Designing a minibinder for a DUF2007 domain-containing protein

Our target is a DUF2007 domain-containing protein from an Omnitrophica bacterium: MSQLVKIKTFRSEIEAEVAATVLREEGIEPYIHSDDAGGFEPQLQITRGVDLLVEEEDSERALELLAANASPQRD

We start from this 80-residue minibinder: SPAEIAEDKAITARFLAIMMPFVMENPDLSKEDQRLVKHALEVRRKMSLENKREILKEIEENGHTQENMLALLRKLVAMQ

In silico complex, binder last:
Amino acid sequence: MSQLVKIKTFRSEIEAEVAATVLREEGIEPYIHSDDAGGFEPQLQITRGVDLLVEEEDSERALELLAANASPQRD
Amino acid sequence: SPAEIAEDKAITARFLAIMMPFVMENPDLSKEDQRLVKHALEVRRKMSLENKREILKEIEENGHTQENMLALLRKLVAMQ
Repeated sequence: MSQLVKIKTFRSEIEAEVAATVLREEGIEPYIHSDDAGGFEPQLQITRGVDLLVEEEDSERALELLAANASPQRD
Repeated sequence: SPAEIAEDKAITARFLAIMMPFVMENPDLSKEDQRLVKHALEVRRKMSLENKREILKEIEENGHTQENMLALLRKLVAMQ
């Protein structure tokens, strides 16, 4: 079993959900980890992102797919 | 049929190519609107190919503002 690697962190769960759907349509199994501790503390955003993970062997293709479905590459 | 499966995949790719920029470019969506988007993704997955074609056409033609997109997503979930 290969390890899960984080390929991108989003500011919102819905961004991660749409990205995960893109990956799933191409046969890549996505995993989402979010911090749902429930606080509304904007200064903690840098520590409470929504992570999208895939198995390591899928990571390069997953990044390519997300770049192809996003605006011009900026991050 | 194989042709319908291929068309379903292509239509889904076109839909997601619109939805990804939408969610990325609208970071201020309320939690209620985010739940609408998530629900729309779930409902759409179960739609007939005919309904998927119809809603994609409407989104491509009329989904250019946040207000219009959210209205079309509400229409989408009502088609279930």

The site is mostly helical. It runs from the target's Arg11 to Glu26, where glutamates surround the nonpolar Ile14, Val18 and Val22, and includes a second stretch from Leu66 to Pro72. Every structure and binding effect here is computed, and none is measured. Each trial changes the best binder so far, which we call the reference.

We begin with Met19→Ile in the binder's first helix, where methionine grazes the target's Val18. The change seems to leave predicted affinity intact. Isoleucine packs against Val18, but the closer fit brings no clear benefit.

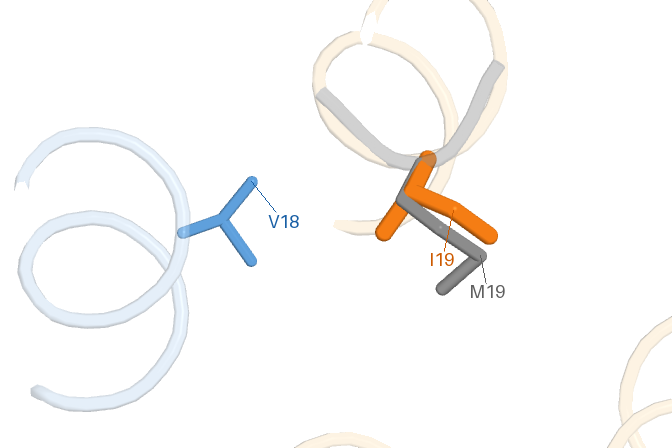
Met19→Ile beside the target's Val18, with the old side chain gray, the new one orange and target residues blue. Only one of the repeated predictions is pictured each time, with dashes for its possible hydrogen bonds; the text counts only contacts that most of the models share.

Trial two is Leu41→Asp, in the second helix, where leucine brushes the target's Val18 and Thr21. Predicted binding is worse than the reference's. Aspartate only skims Thr21, and the binder's Met20 trades the target's Val18 for Leu66. A carboxylate probably sits poorly beside a nonpolar patch on an acidic helix.

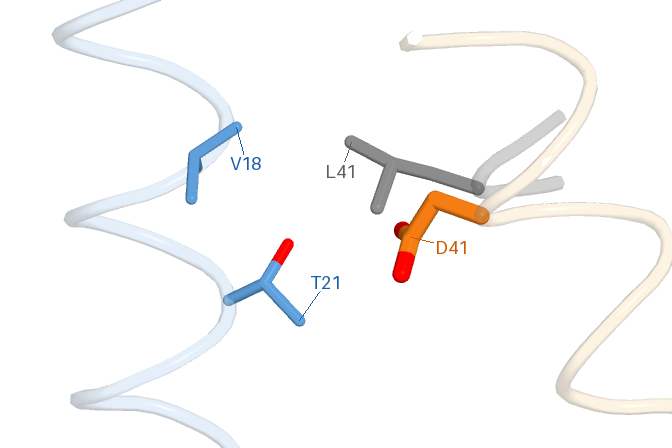
Leu41→Asp with the target's Val18 and Thr21.

Next comes Ala13→Arg, at a first-helix position with no steady target contact. In the model, this seems to help binding, and it becomes the reference. Arginine forms a salt bridge with the target's Glu26, its long, positive side chain apparently reaching a partner that alanine cannot.

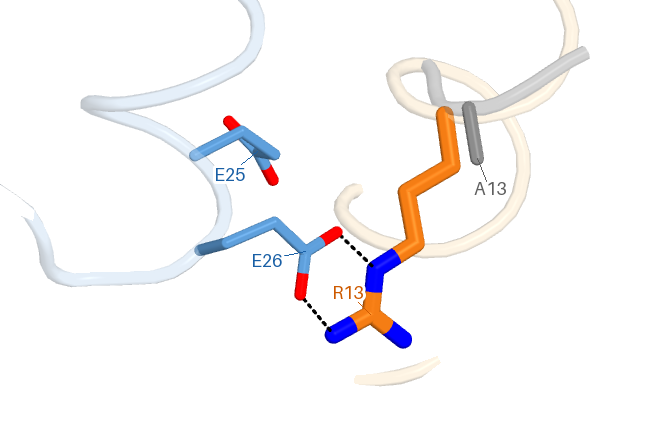
Ala13→Arg with the target's Glu25 and Glu26.

Trial four, Lys9→Glu, replaces a first-helix lysine that lightly touches the target's Glu25. The modelled interface is likely as good as the reference's. The new glutamate has no steady contact, while the binder's own Glu25 pairs with the target's Arg74. The lysine's charge appears to contribute little.

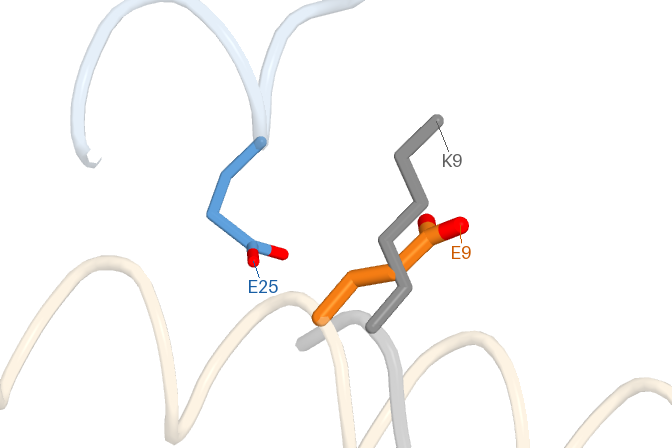
Lys9→Glu with the target's Glu25.

Met24→His alters a first-helix residue resting on the target's Phe10 and Glu15. Under this change, predicted affinity holds steady. Histidine hydrogen-bonds to Glu15, perhaps making up for the lost packing.

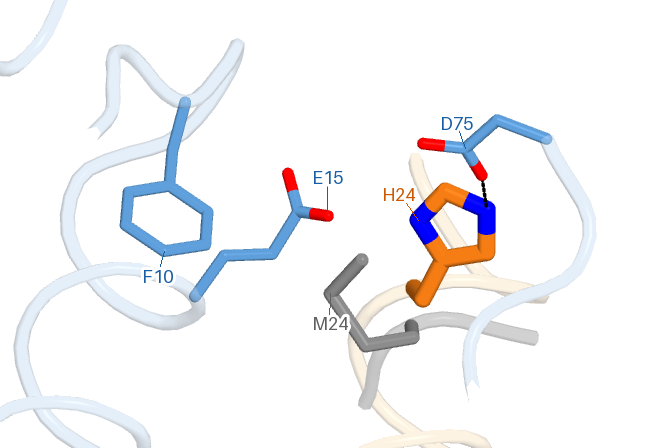
Met24→His with the target's Phe10, Glu15 and Asp75.

In trial six we change the binder by Arg13→Tyr, at the salt bridge to the target's Glu26. What follows is weaker predicted binding. Tyrosine packs on the target's Glu25 and hydrogen-bonds to Glu26, but a neutral donor seems a poor substitute for a positive charge.

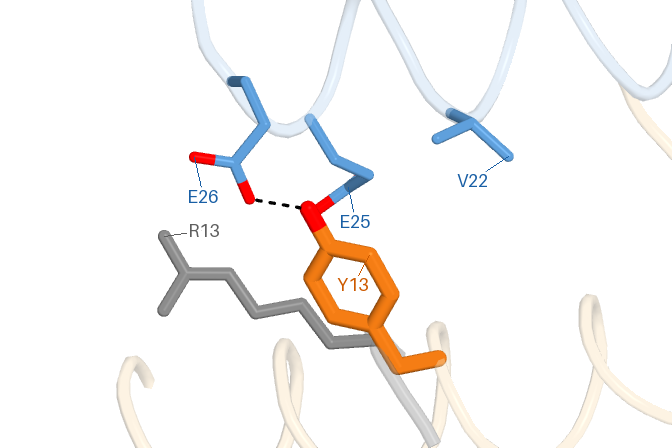
Arg13→Tyr with the target's Val22, Glu25 and Glu26.

Lys9→Gln returns to the lysine at the edge of the target's Glu25. It seems to enhance predicted affinity, and we carry it forward with Arg13. Glutamine still only grazes Glu25. Elsewhere, the binder's Arg13, Met20 and Lys38 gain packing on the target's Glu26, Leu66 and Glu17 respectively, while Met24 loosens from Glu15. The benefit may be indirect, since the local contact doesn't explain it.

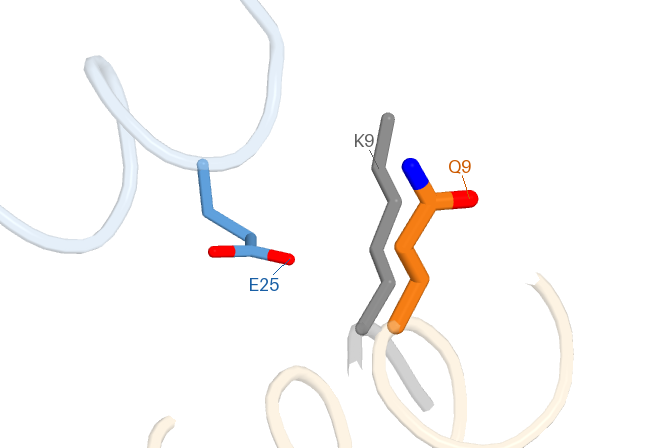
Lys9→Gln with the target's Glu25.

Trial eight is Met24→Gln, where methionine now only skims the target's Lys8, Glu15 and Ala70. Binding is predicted to fall below the reference's. Glutamine packs on Glu15, but the binder shifts: its Met20 leaves the target's Leu66 and Asn69, and its Arg45 approaches the target's like-charged Arg24. With histidine tolerated earlier, the shift is a likelier culprit than polarity alone.

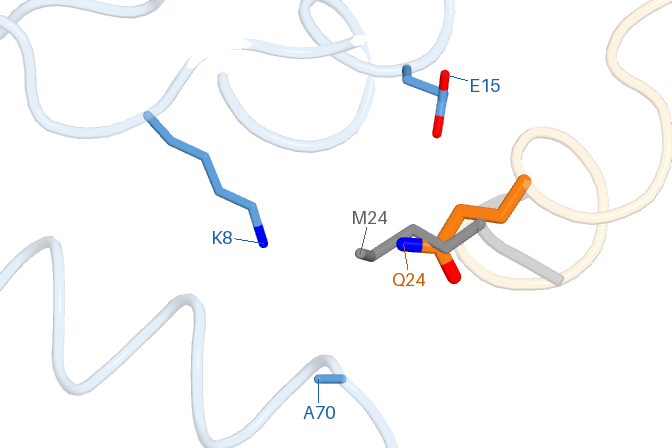
Met24→Gln with the target's Lys8, Glu15 and Ala70.

Now consider Leu16→Phe, at a first-helix leucine seated on the target's Thr21 and Val22. This seems to hurt modelled binding. The ring adds the target's Val18, and the binder's Arg45 pairs with the target's Glu25, but Arg13 and Met20 lose packing on the target's Glu26 and Leu66. The ring may be too bulky for this seat.

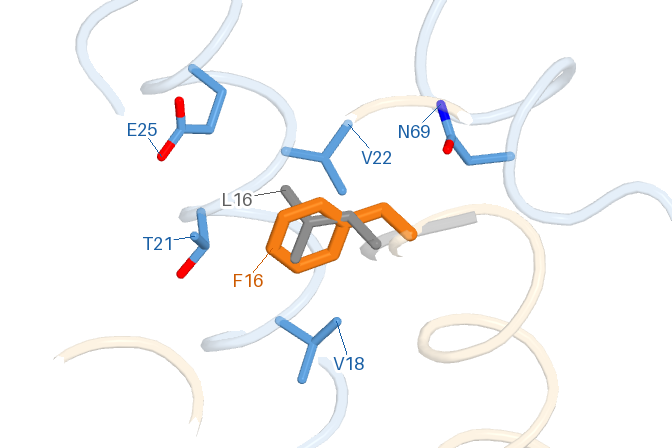
Leu16→Phe with the target's Val18, Thr21, Val22, Glu25 and Asn69.

Trial ten, Val37→Met, concerns a second-helix valine lying against the target's Ile14. The predicted interface is likely poorer than the reference's. Methionine keeps that contact, but the neighboring Lys38 stops packing on the target's Glu17, and Met20 swaps the target's Leu66 for Phe10. A compact side chain probably fits better.

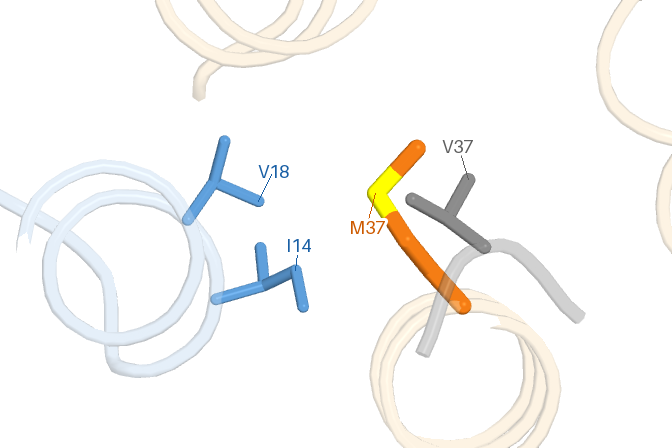
Val37→Met with the target's Ile14 and Val18.

One helical turn away is Gln34→Leu, whose glutamine also packs on the target's Ile14. Under this change, predicted affinity drops sharply. Leucine still meets Ile14, but the binder moves, and its Val23 loses the target's Val18. Glutamine's polar tip may suit the nearby target loop better, though the contacts don't establish that.

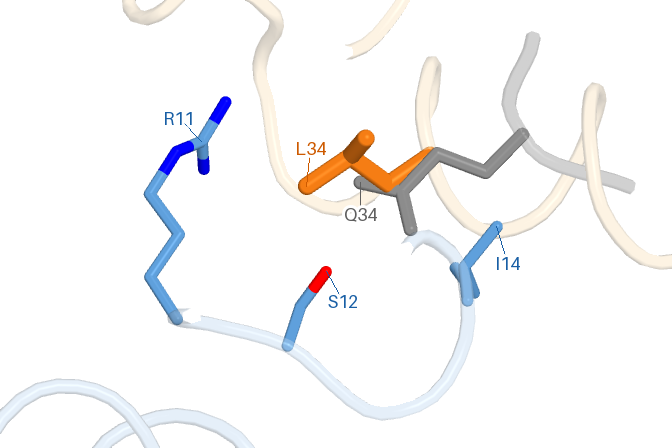
Gln34→Leu with the target's Arg11, Ser12 and Ile14.

Trial twelve introduces Arg13→Leu, where arginine both packs and pairs with the target's Glu26. The result is a large predicted loss of binding. Leucine barely reaches the target's Glu25 and Glu26, the binder shifts, and its Met20 leaves the target's Leu66 and Asn69. A new salt bridge from the binder's Arg44 to Glu25 doesn't compensate, suggesting that Arg13 helps hold the binder in position.

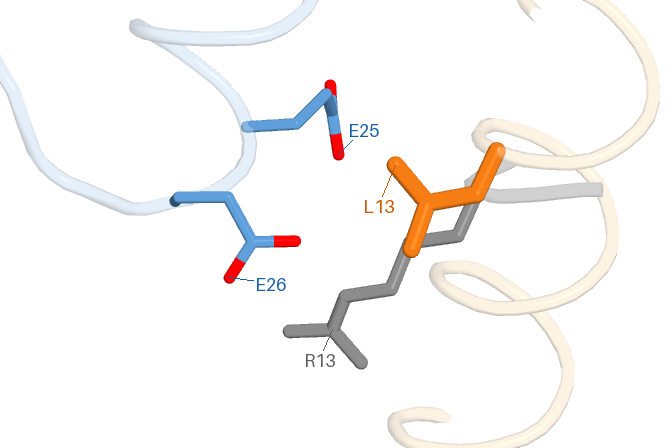
Arg13→Leu with the target's Glu25 and Glu26.

We revisit Met19→Ile, now alongside Gln9 and Arg13, with methionine still grazing the target's Val18. It appears to leave computed affinity unchanged. Isoleucine again packs on Val18, so either nonpolar residue seems adequate.

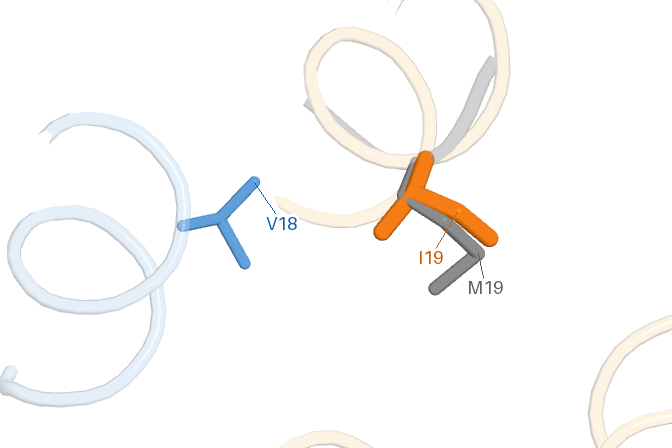
Met19→Ile with the target's Val18.

Trial fourteen is Ala17→Arg, at a first-helix alanine that just touches the target's Asn69. Predicted binding is better than the reference's, so this change joins Gln9 and Arg13. Arginine hydrogen-bonds to the backbone of the target's Ala68. Its reach probably gives the binder an extra hold on the site's second stretch.

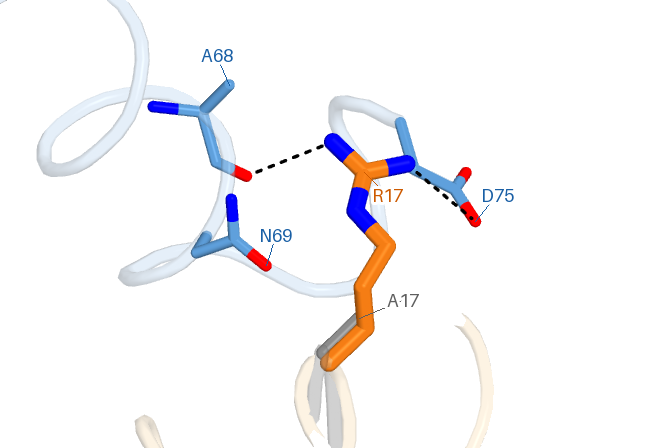
Ala17→Arg with the target's Ala68, Asn69 and Asp75.

Arg13→Glu reverses the charge of the residue paired with the target's Glu26. In the prediction, this seems to hurt binding badly. Glutamate finds no steady contact, and the binder's Met20 loses the target's Leu66. Repulsion from the target's Glu25 and Glu26 probably compounds the loss of the salt bridge.

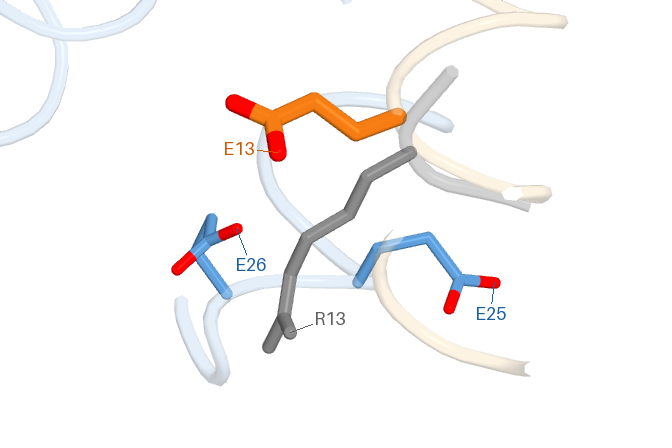
Arg13→Glu with the target's Glu25 and Glu26.

Trial sixteen, Ala78→Arg, lies in the fourth helix, where alanine has no steady target contact. The modelled interface likely matches the reference's. Arginine finds no partner either, so added positive charge seems of little use this far from the target.

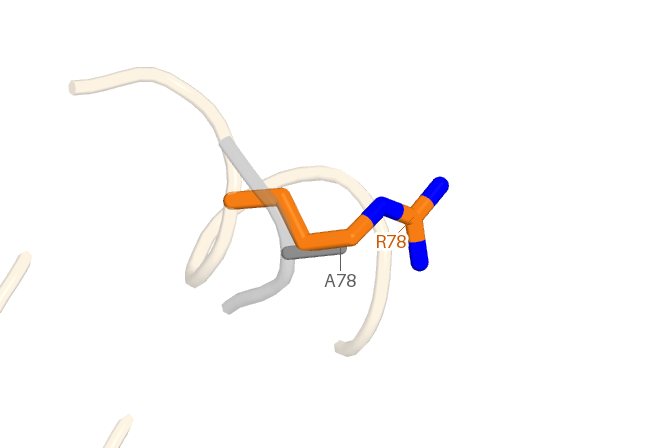
Ala78→Arg, with no target residue close enough to be drawn.

We return to Leu16→Phe, with Arg17 now next to the leucine that rests on the target's Thr21 and Val22. Under this change, predicted affinity goes down. The ring again adds the target's Val18, and Arg17 gains a backbone hydrogen bond with the target's Asn69. These contacts don't explain the loss, but two setbacks suggest that leucine's shape fits better.

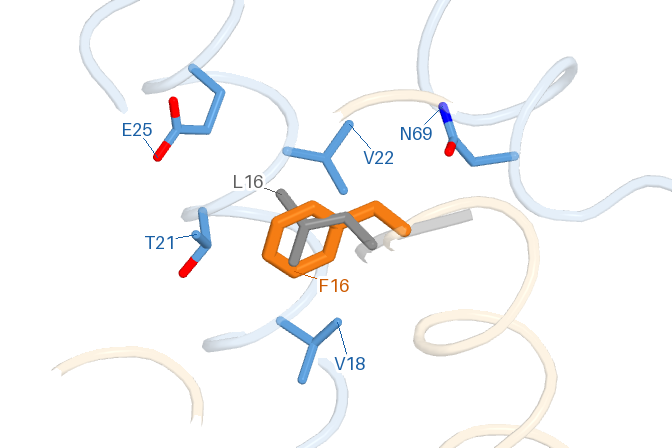
Leu16→Phe with the target's Val18, Thr21, Val22, Glu25 and Asn69.

The best design overall carries Lys9→Gln/Ala13→Arg/Ala17→Arg. It is predicted to bind far better than the start, with a confidently modelled interface: SPAEIAEDQAITRRFLRIMMPFVMENPDLSKEDQRLVKHALEVRRKMSLENKREILKEIEENGHTQENMLALLRKLVAMQ

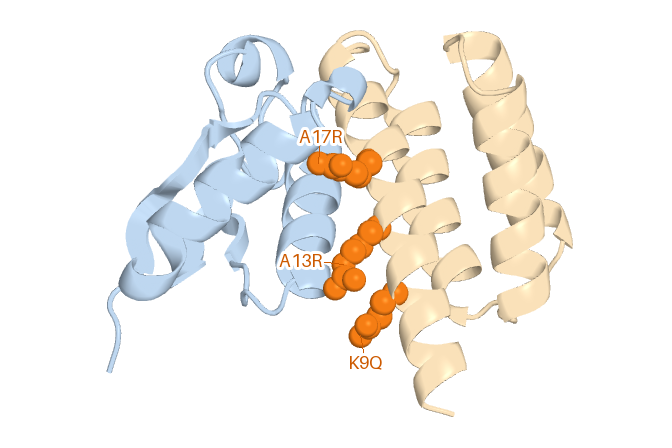
The whole final complex, with the target pale blue, the binder pale orange and the side chains that differ from the start as orange spheres.

So what does this target want? The predictions favor a nonpolar core, with the binder's Leu16 on the target's Thr21 and Val22, Met20 on Val18, Ala19, Leu66 and Asn69, and Val23 and Val37 on Ile14, joined there by the polar Gln34. Around that core they favor long, positive side chains with specific partners: the binder's Arg13 for the target's Glu26, and Arg17 for the backbone of Ala68. The binder's Lys38, never varied, pairs with the target's Glu17. Glutamine is preferred at binder position 9, while 19 and 78 tolerate the substitutions tried, and 24 tolerated histidine but not glutamine.

The predictions argue against giving up arginine at binder position 13, enlarging 16 or 37, putting leucine at 34, or placing an acid at 41. Extra contacts alone are no guarantee of better predicted binding, especially when the binder shifts to make them.